# Fitting a helical minibinder to a UPF0033 protein

The starting design is a 68-residue minibinder that lays its first and third helices against a helix of the target, a UPF0033 domain-containing protein from a Poribacteria bacterium.

Target: MRIKQEEEEESRRKTRRSRPARKPKVVKETKPVEEIVDSLDLKGVACPFNYVQAKVRLETMDIGQLLEVTIDDGEPIENVPKSLTNDGHEIVDTKKVGKHYRLTVRKGE

Starting binder: SSDKDFFEIFDEGLEKIKRAAREGSPEEVRRLFRELEEKLRSASGEYPEEVKRVLEELEEYIEERLGR

Structure prediction before any mutation:
């Protein structure tokens, strides 16, 4: 079957990072996929709605996949990481970008 | 008090939905999503369209997996 080049084209597409609904499930074993599968821009979104959006997106991810989340200073950076950690996820990186914060969240159990 | 109520309602509602999904109950999943939406609207004077949208996407995702 000559589908291999089309699947490779689809695999090339998966490096777009903007296709969150089509995550590459190549695991026959549970291993961390150190790949950021989506990026949520939650600047200007107040608590608790920023948390809700991040949590919902994480529900559709595989364990070990990474989600990038950008949030405001103040209540968002104080509360969103804590809430996601309480849910069992891991904040593996936090960077200040201008007056906002960019989190990298690893999907946990 | 409304923010804390919203958090608790959302977390509890989502846990019920996940339990219904693990039990393979698509009708219960649908019912629980409707119940959750009503509770969230009652707990917040404004119910952002983006919150509604992400919850609808999650419902679709769960039902798609249960339809198997």
């Amino acid at each position: 079957m000559r589908i291999k080049q089309e699947e490779e084209e689809e695999s090339r597409r998966k490096t777009r990072r903007s296709r969150p609904a089509r995550k590459p499930k190549v695991v026959k074993e549970t291993k961390p996929v150190e790949e950021i599968v989506d990026s949520l821009d939650l600047k200007g979104v107040a608590c608790p709605f920023n948390y809700v959006q991040a949590k919902v997106r994480l529900e559709t991810m595989d364990i070990g996949q990474l989600l990038e989340v950008t949030i405001d200073d103040g209540e968002p950076i104080e509360n969103v990481p804590k809430s996601l950690t309480n849910d069992g996820h891991e904040i593996v990186d936090t960077k200040k970008v201008g007056k906002h914060y960019r989190l990298t969240v690893r999907k946990g159990e | 008090s409304s923010d804390k109520d919203f958090f608790e309602i959302f977390d509890e509602g989502l846990e019920k939905i996940k339990r219904a999904a693990r039990e393979g109950s698509p009708e219960e999943v649908r019912r629980l999503f409707r119940e959750l939406e009503e509770k969230l609207r009652s707990a917040s004077g404004e119910y952002p369209e983006e919150v509604k949208r992400v919850l609808e996407e999650l419902e679709e995702y769960i039902e798609e997996r249960l339809g198997r």

Binder F6, F7, F10 and V51 cover a nonpolar patch formed by target P48, F49, Y51 and V52. Further along, binder V54 and L58 meet target V56, while binder D11 and K18 form salt bridges with target K55 and E59. All structures and binding effects here are computed, and only experiments could confirm them.

Each variant is compared with the parent sequence, the best design up to that point.

## Helix 1 beside target K55 and E59

Binder D11 hydrogen-bonds to target Y51 as well as pairing with K55, and binder K18 pairs with target E59. What do D11E and K18L do together?

Predicted binding is greatly reduced, and no reliable bound structure emerges. Leucine cannot form a salt bridge, and the longer glutamate may misplace its charge, so either mutation could be responsible.

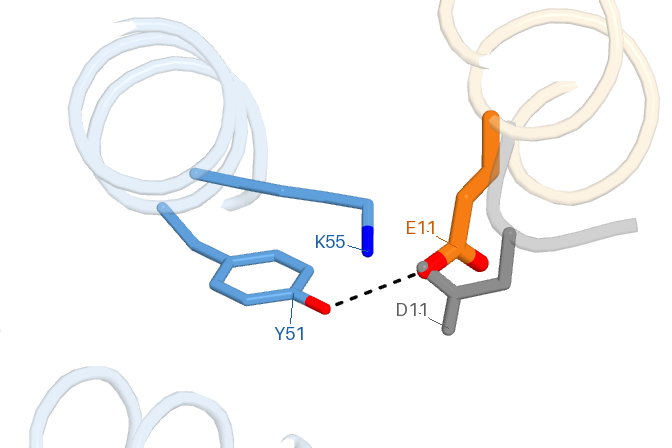
D11E beside target Y51 and K55, with the old side chain gray, the new one orange and target residues blue. The close-ups each come from a single predicted structure, whose polar contacts are dashed; a bond that most other predictions lack is treated as absent in the text.

Binder L14 rests against target K55 and E59, and binder Y61 against target T60. How does a variant with L14N and Y61L fare?

Its predicted affinity is far lower, and its placement is uncertain. Asparagine probably covers the carbon stems of the two charged residues poorly, while leucine may lack the tyrosine's reach.

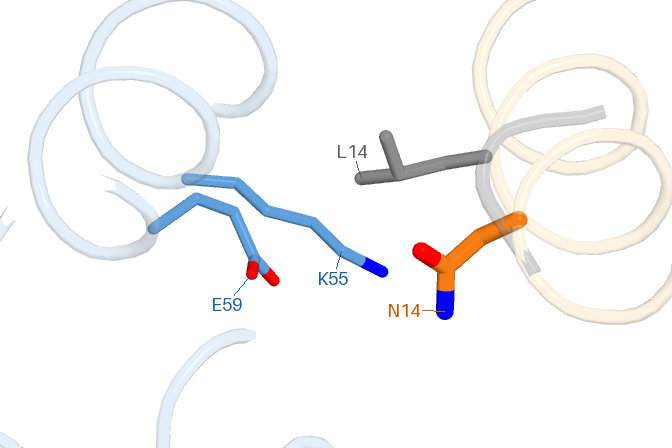
L14N, overlaid on the parent's pose, with target K55 and E59.

Suppose D11E, at the contact with target Y51 and K55, comes with L55Y, which replaces a binder leucine that only grazes target V56. What follows?

The pair is predicted to be very harmful, leaving no dependable pose. Glutamate might worsen repulsion from nearby target D87, or tyrosine might crowd the interface. The two effects cannot be separated.

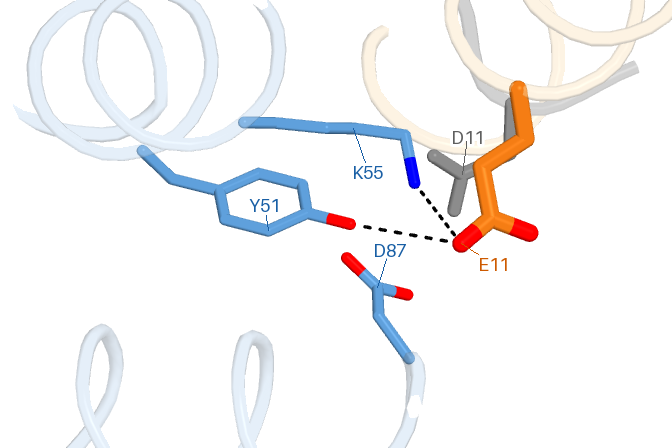
D11E with target Y51, K55 and D87.

L14Q alters the contact with target K55 and E59, and V51H replaces a binder valine lying on target F49 and V52. Will they help or hurt?

They are expected to hurt badly, and the binder cannot be placed with confidence. Both put polar groups where hydrocarbon had packed, which plausibly makes these surfaces costlier to bury.

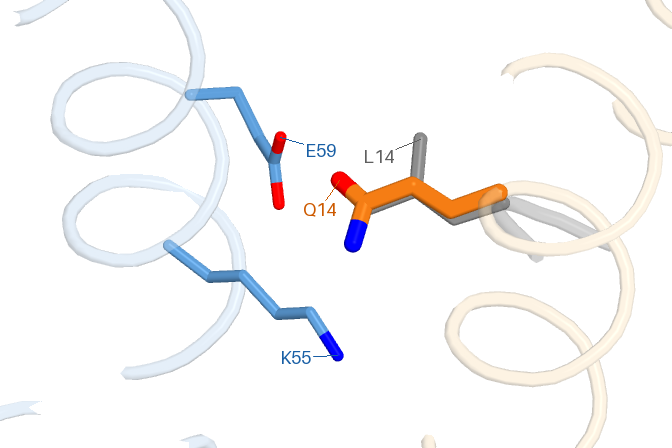
L14Q, overlaid on the parent's pose, with target K55 and E59.

## Helix 3 and its surroundings

Neither E64 nor R65, near the binder's C terminus, touches the target consistently. What is the effect of E64V with R65M?

Predicted binding is improved, and this variant becomes the parent sequence. The new residues make no lasting contact either, but the binder shifts. Its Y47 and E50 now meet target F49, and its V54 meets target V52. Binder F6 leaves target P48, and target Y51 loses both its packing with binder F10 and its hydrogen bond to binder D11. The benefit may be indirect, arising from how the helices sit.

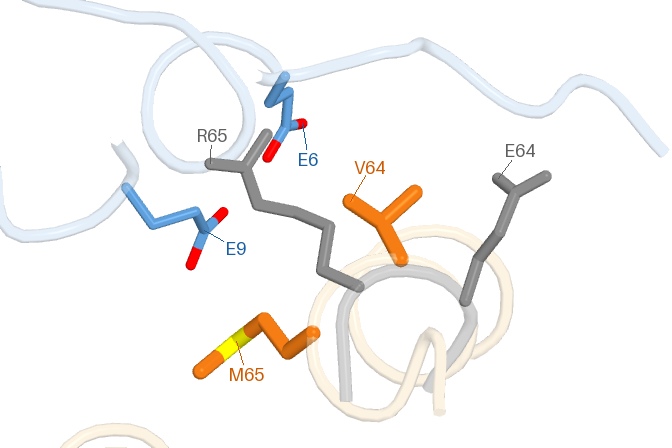
E64V and R65M, with the old binder overlaid on the new pose and target E6 and E9 drawn.

Binder E57 now lies against target Q53 and V56 and forms a salt bridge with target R57, while binder L58 also covers V56. What happens with E57Q and L58Q?

Predicted affinity is much lower, with no trustworthy bound arrangement. Removing a charge pair and a nonpolar contact at once is a likely cause.

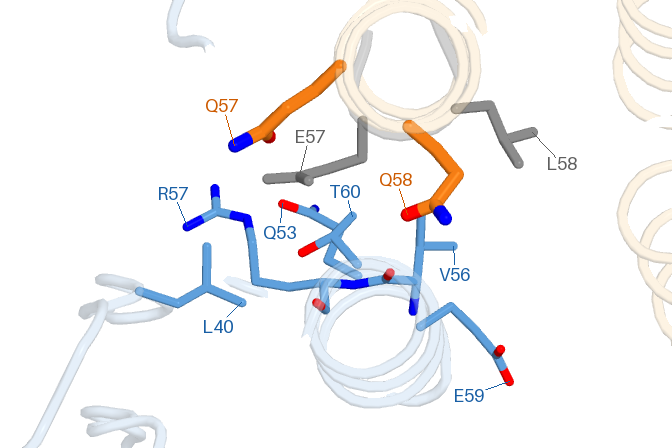
E57Q and L58Q, overlaid on the parent's pose, with target Q53, V56 and R57.

Binder R53 hydrogen-bonds to target Q53 and the backbone of target D41. What if R53T accompanies E57Q, which changes the partner of target R57?

The combination is predicted to be severely damaging. Binder T53 hardly reaches target Q53. Binder Q57 keeps its packing and bonds to the backbone of Q53, but has no salt bridge. Binder D3 gains target P48 as binder L58 leaves target V56. The new contacts apparently cannot replace those of the charged side chains.

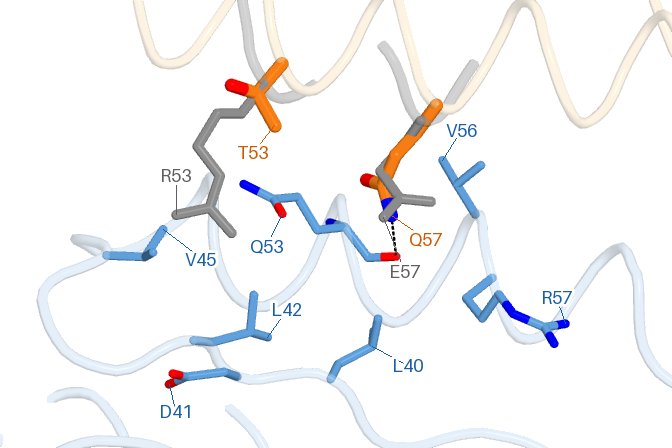
R53T and E57Q with target D41, Q53, V56 and R57.

In this parent, binder L14 only brushes target K55 and E59, and binder V54 sits on target V52. How do L14P and V54I affect the design?

Predicted binding is sharply reduced, and the pose is unresolved. Proline lacks the backbone NH that a helix uses for hydrogen bonding and may distort helix 1. Crowding by isoleucine could also contribute.

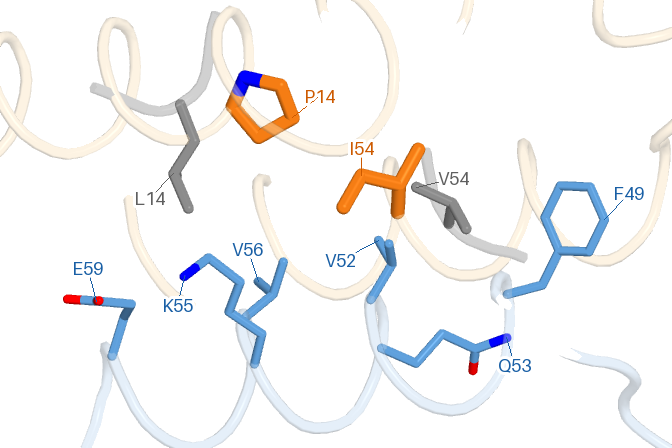
L14P and V54I, overlaid on the parent's pose, with target V52, K55 and E59.

Binder D11 and E57 pair with target K55 and R57, respectively, whereas binder E63 has no regular partner. What comes of D11M, E57P and E63Q?

Together they are expected to hurt greatly. Binder M11 and L14 lean on target K55, binder P57 touches only target V56, and binder Q63 stays free. The added packing probably cannot offset two lost salt bridges and a proline within a helix.

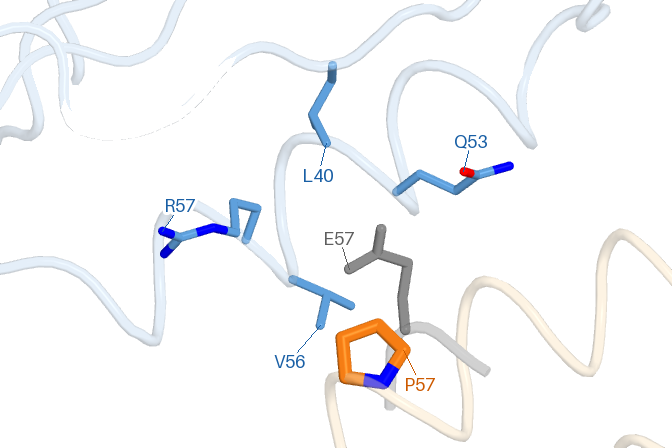
E57P with target L40, Q53, V56 and R57.

## The nonpolar patch and its rim

Binder F7 covers target Y51 and V52, and binder K18 still pairs with target E59. Where do F7Q and K18A lead?

Predicted affinity is far lower, and no clear binding position is found. The variant gives up both an aromatic ring and a salt bridge, and either loss may matter.

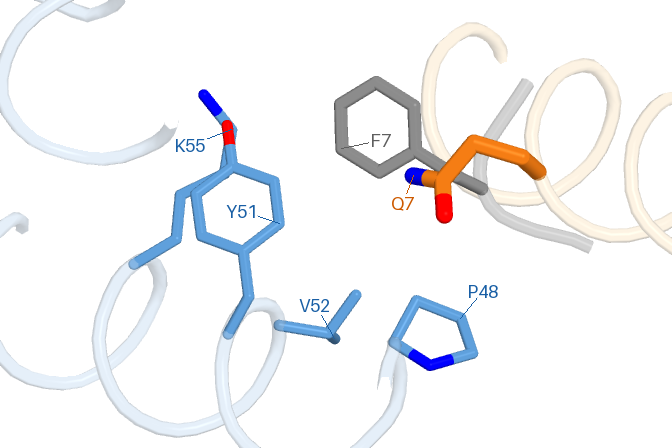
F7Q, overlaid on the parent's pose, with target P48, Y51, V52 and K55.

Binder D3 has no persistent contact in this parent, while binder L58 touches target V56. What do the smaller side chains of D3A and L58V bring?

They are predicted to be helpful, and both join E64V and R65M in the parent sequence. Binder A3 lightly touches target P48, and binder V58 keeps the contact with target V56. Alanine may suit this nonpolar edge and the helix better than aspartate, though the contacts change too little to settle the reason.

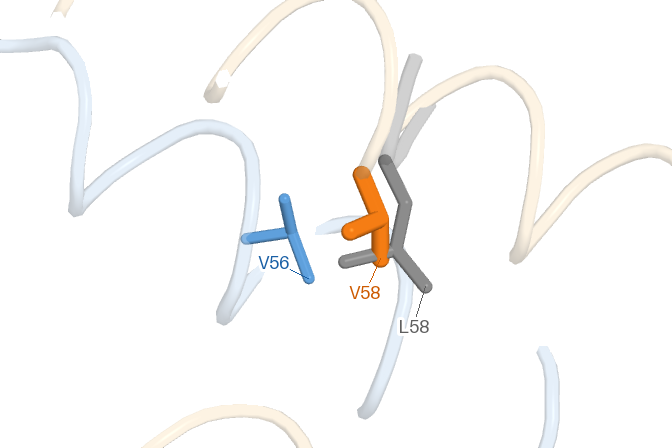
L58V with target V56.

Binder E50 lies against target F49, and binder R53 against target Q53. How does the design respond to E50N and R53G?

Predicted binding is strongly reduced. Binder N50 retains target F49, joined there by binder V54, but binder G53 scarcely meets target Q53. Packing is also lost between binder F6 and target V52, and between binder K18 and target E59. Glycine lacks arginine's reach and may loosen the helix.

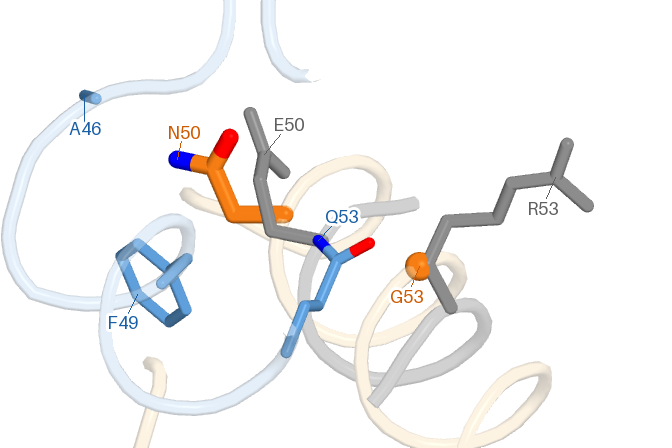
E50N and R53G with target A46, F49 and Q53.

What if E50N, at the contact with target F49, is instead paired with K4A, at a binder position with no stable target contact?

Predicted affinity is lower. Binder N50 still meets target F49 and binder A4 remains free, but binder K18 stops packing against target E59. Contacts at the mutated sites do not explain the decline.

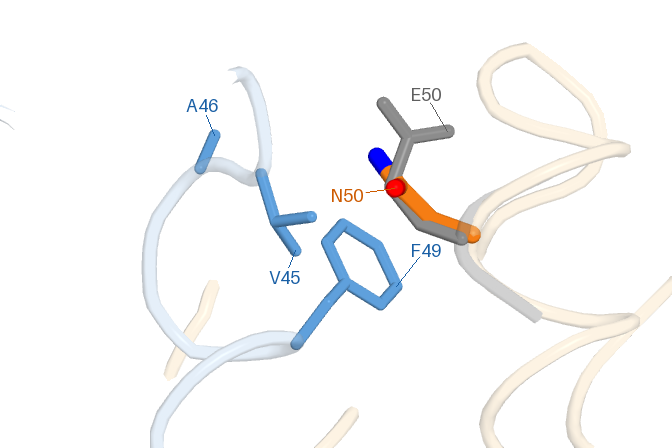
E50N, with the old binder overlaid on the new pose, beside target V45, A46 and F49.

Binder F7 now spans target P48, Y51 and V52, and binder R53 rests on target Q53. What results from F7Q and R53N?

The mutations are predicted to be highly damaging. The binder shifts: its Q7 keeps target P48 and Y51 but misses V52, its N53 only skims target Q53, and its V58 leaves target V56. As in earlier variants, smaller polar residues seem poor substitutes at these two sites, although neither is changed alone.

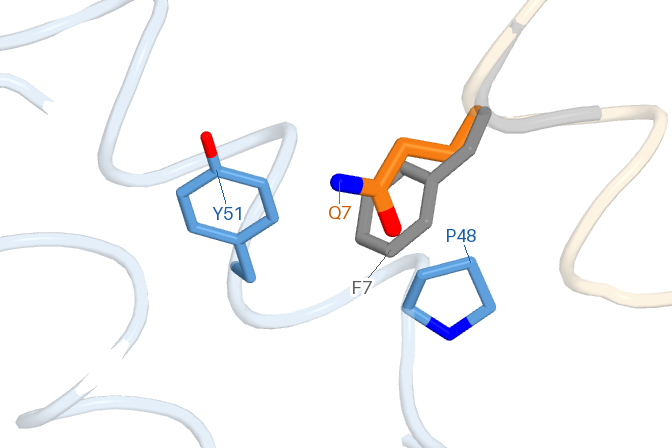
F7Q, with the old binder overlaid on the new pose, beside target P48 and Y51.

Binder L14 makes only glancing contact with target K55 and V56, binder S44 lies in a loop without a target partner, and binder E50 touches target F49. What about L14F, S44F and E50N?

This set is predicted to be advantageous, and all three mutations enter the parent sequence. Binder F14 packs against target V56 and E59, binder N50 stays on target F49, and binder F44 makes no consistent contact. The larger ring at position 14 plausibly fills space that leucine left open, but its contribution is not isolated. E50N has now appeared in both gains and losses, so its own effect is unclear.

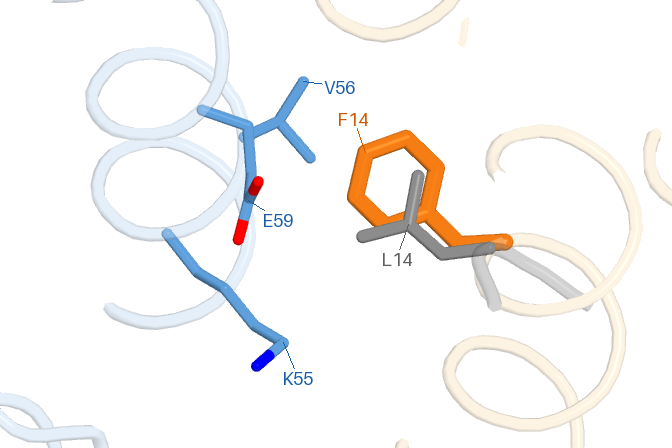
L14F with target K55, V56 and E59.

Binder F7 rests on target Y51, and binder M65 just reaches target E59 and T60. What do F7W and M65D do?

Predicted binding is greatly reduced. Neither new residue holds a target contact, the pose moves, and binder R53 loses its bonds to target D41 and Q53. Tryptophan may be too bulky for the site, and aspartate may be repelled by target E59.

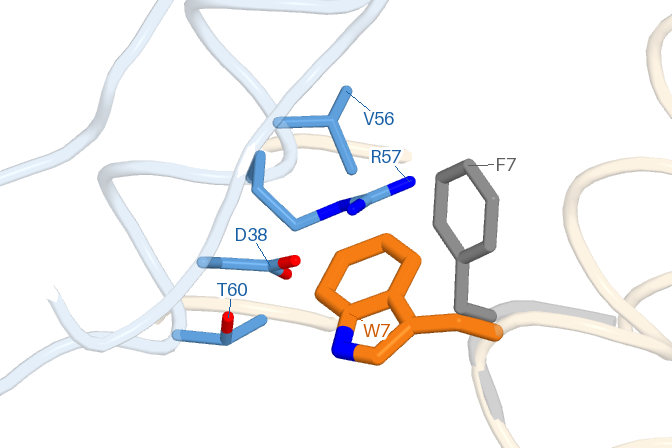
F7W, with the old binder overlaid on the new pose and target D38, V56, R57 and T60 drawn.

## The whole interface

The best design carries D3A, L14F, S44F, E50N, L58V, E64V and R65M. Its predicted binding is much improved over the start, and its interface is modelled with confidence.

Final binder: SSAKDFFEIFDEGFEKIKRAAREGSPEEVRRLFRELEEKLRSAFGEYPENVKRVLEEVEEYIEVMLGR

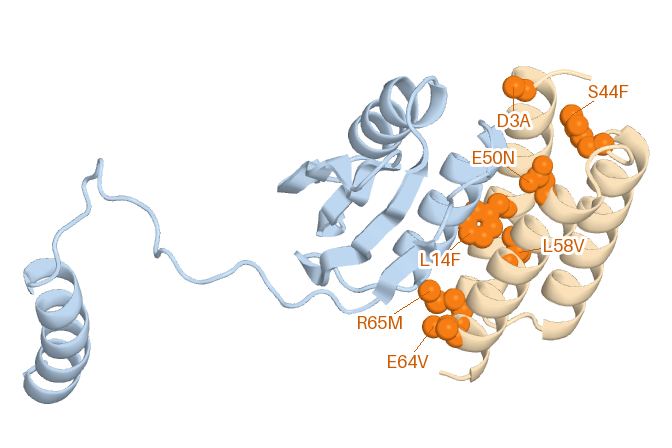
The final complex, with the target pale blue, the binder pale orange and side chains that differ from the start as orange spheres.

The predictions favor a nonpolar face on binder helix 1, with phenylalanines at positions 6, 7, 10 and 14 covering the target helix from P48 to E59, and a small residue at position 3. Binder Y47 and N50 add contacts with target F49, binder V54 with target V52, and binder Y61 and V64 with target T60.

Around this core, they favor long charged side chains: binder K18 for target E59, binder E57 for target R57, and binder R53 for target Q53 and the backbone of D41.

Since every variant combines mutations, warnings about single sites remain inferences. The predictions argue against removing those charged partners, placing proline or glycine within the contact helices, putting polar residues at binder positions 7, 14, 51 or 58, and introducing tryptophan at 7 together with an acid at 65.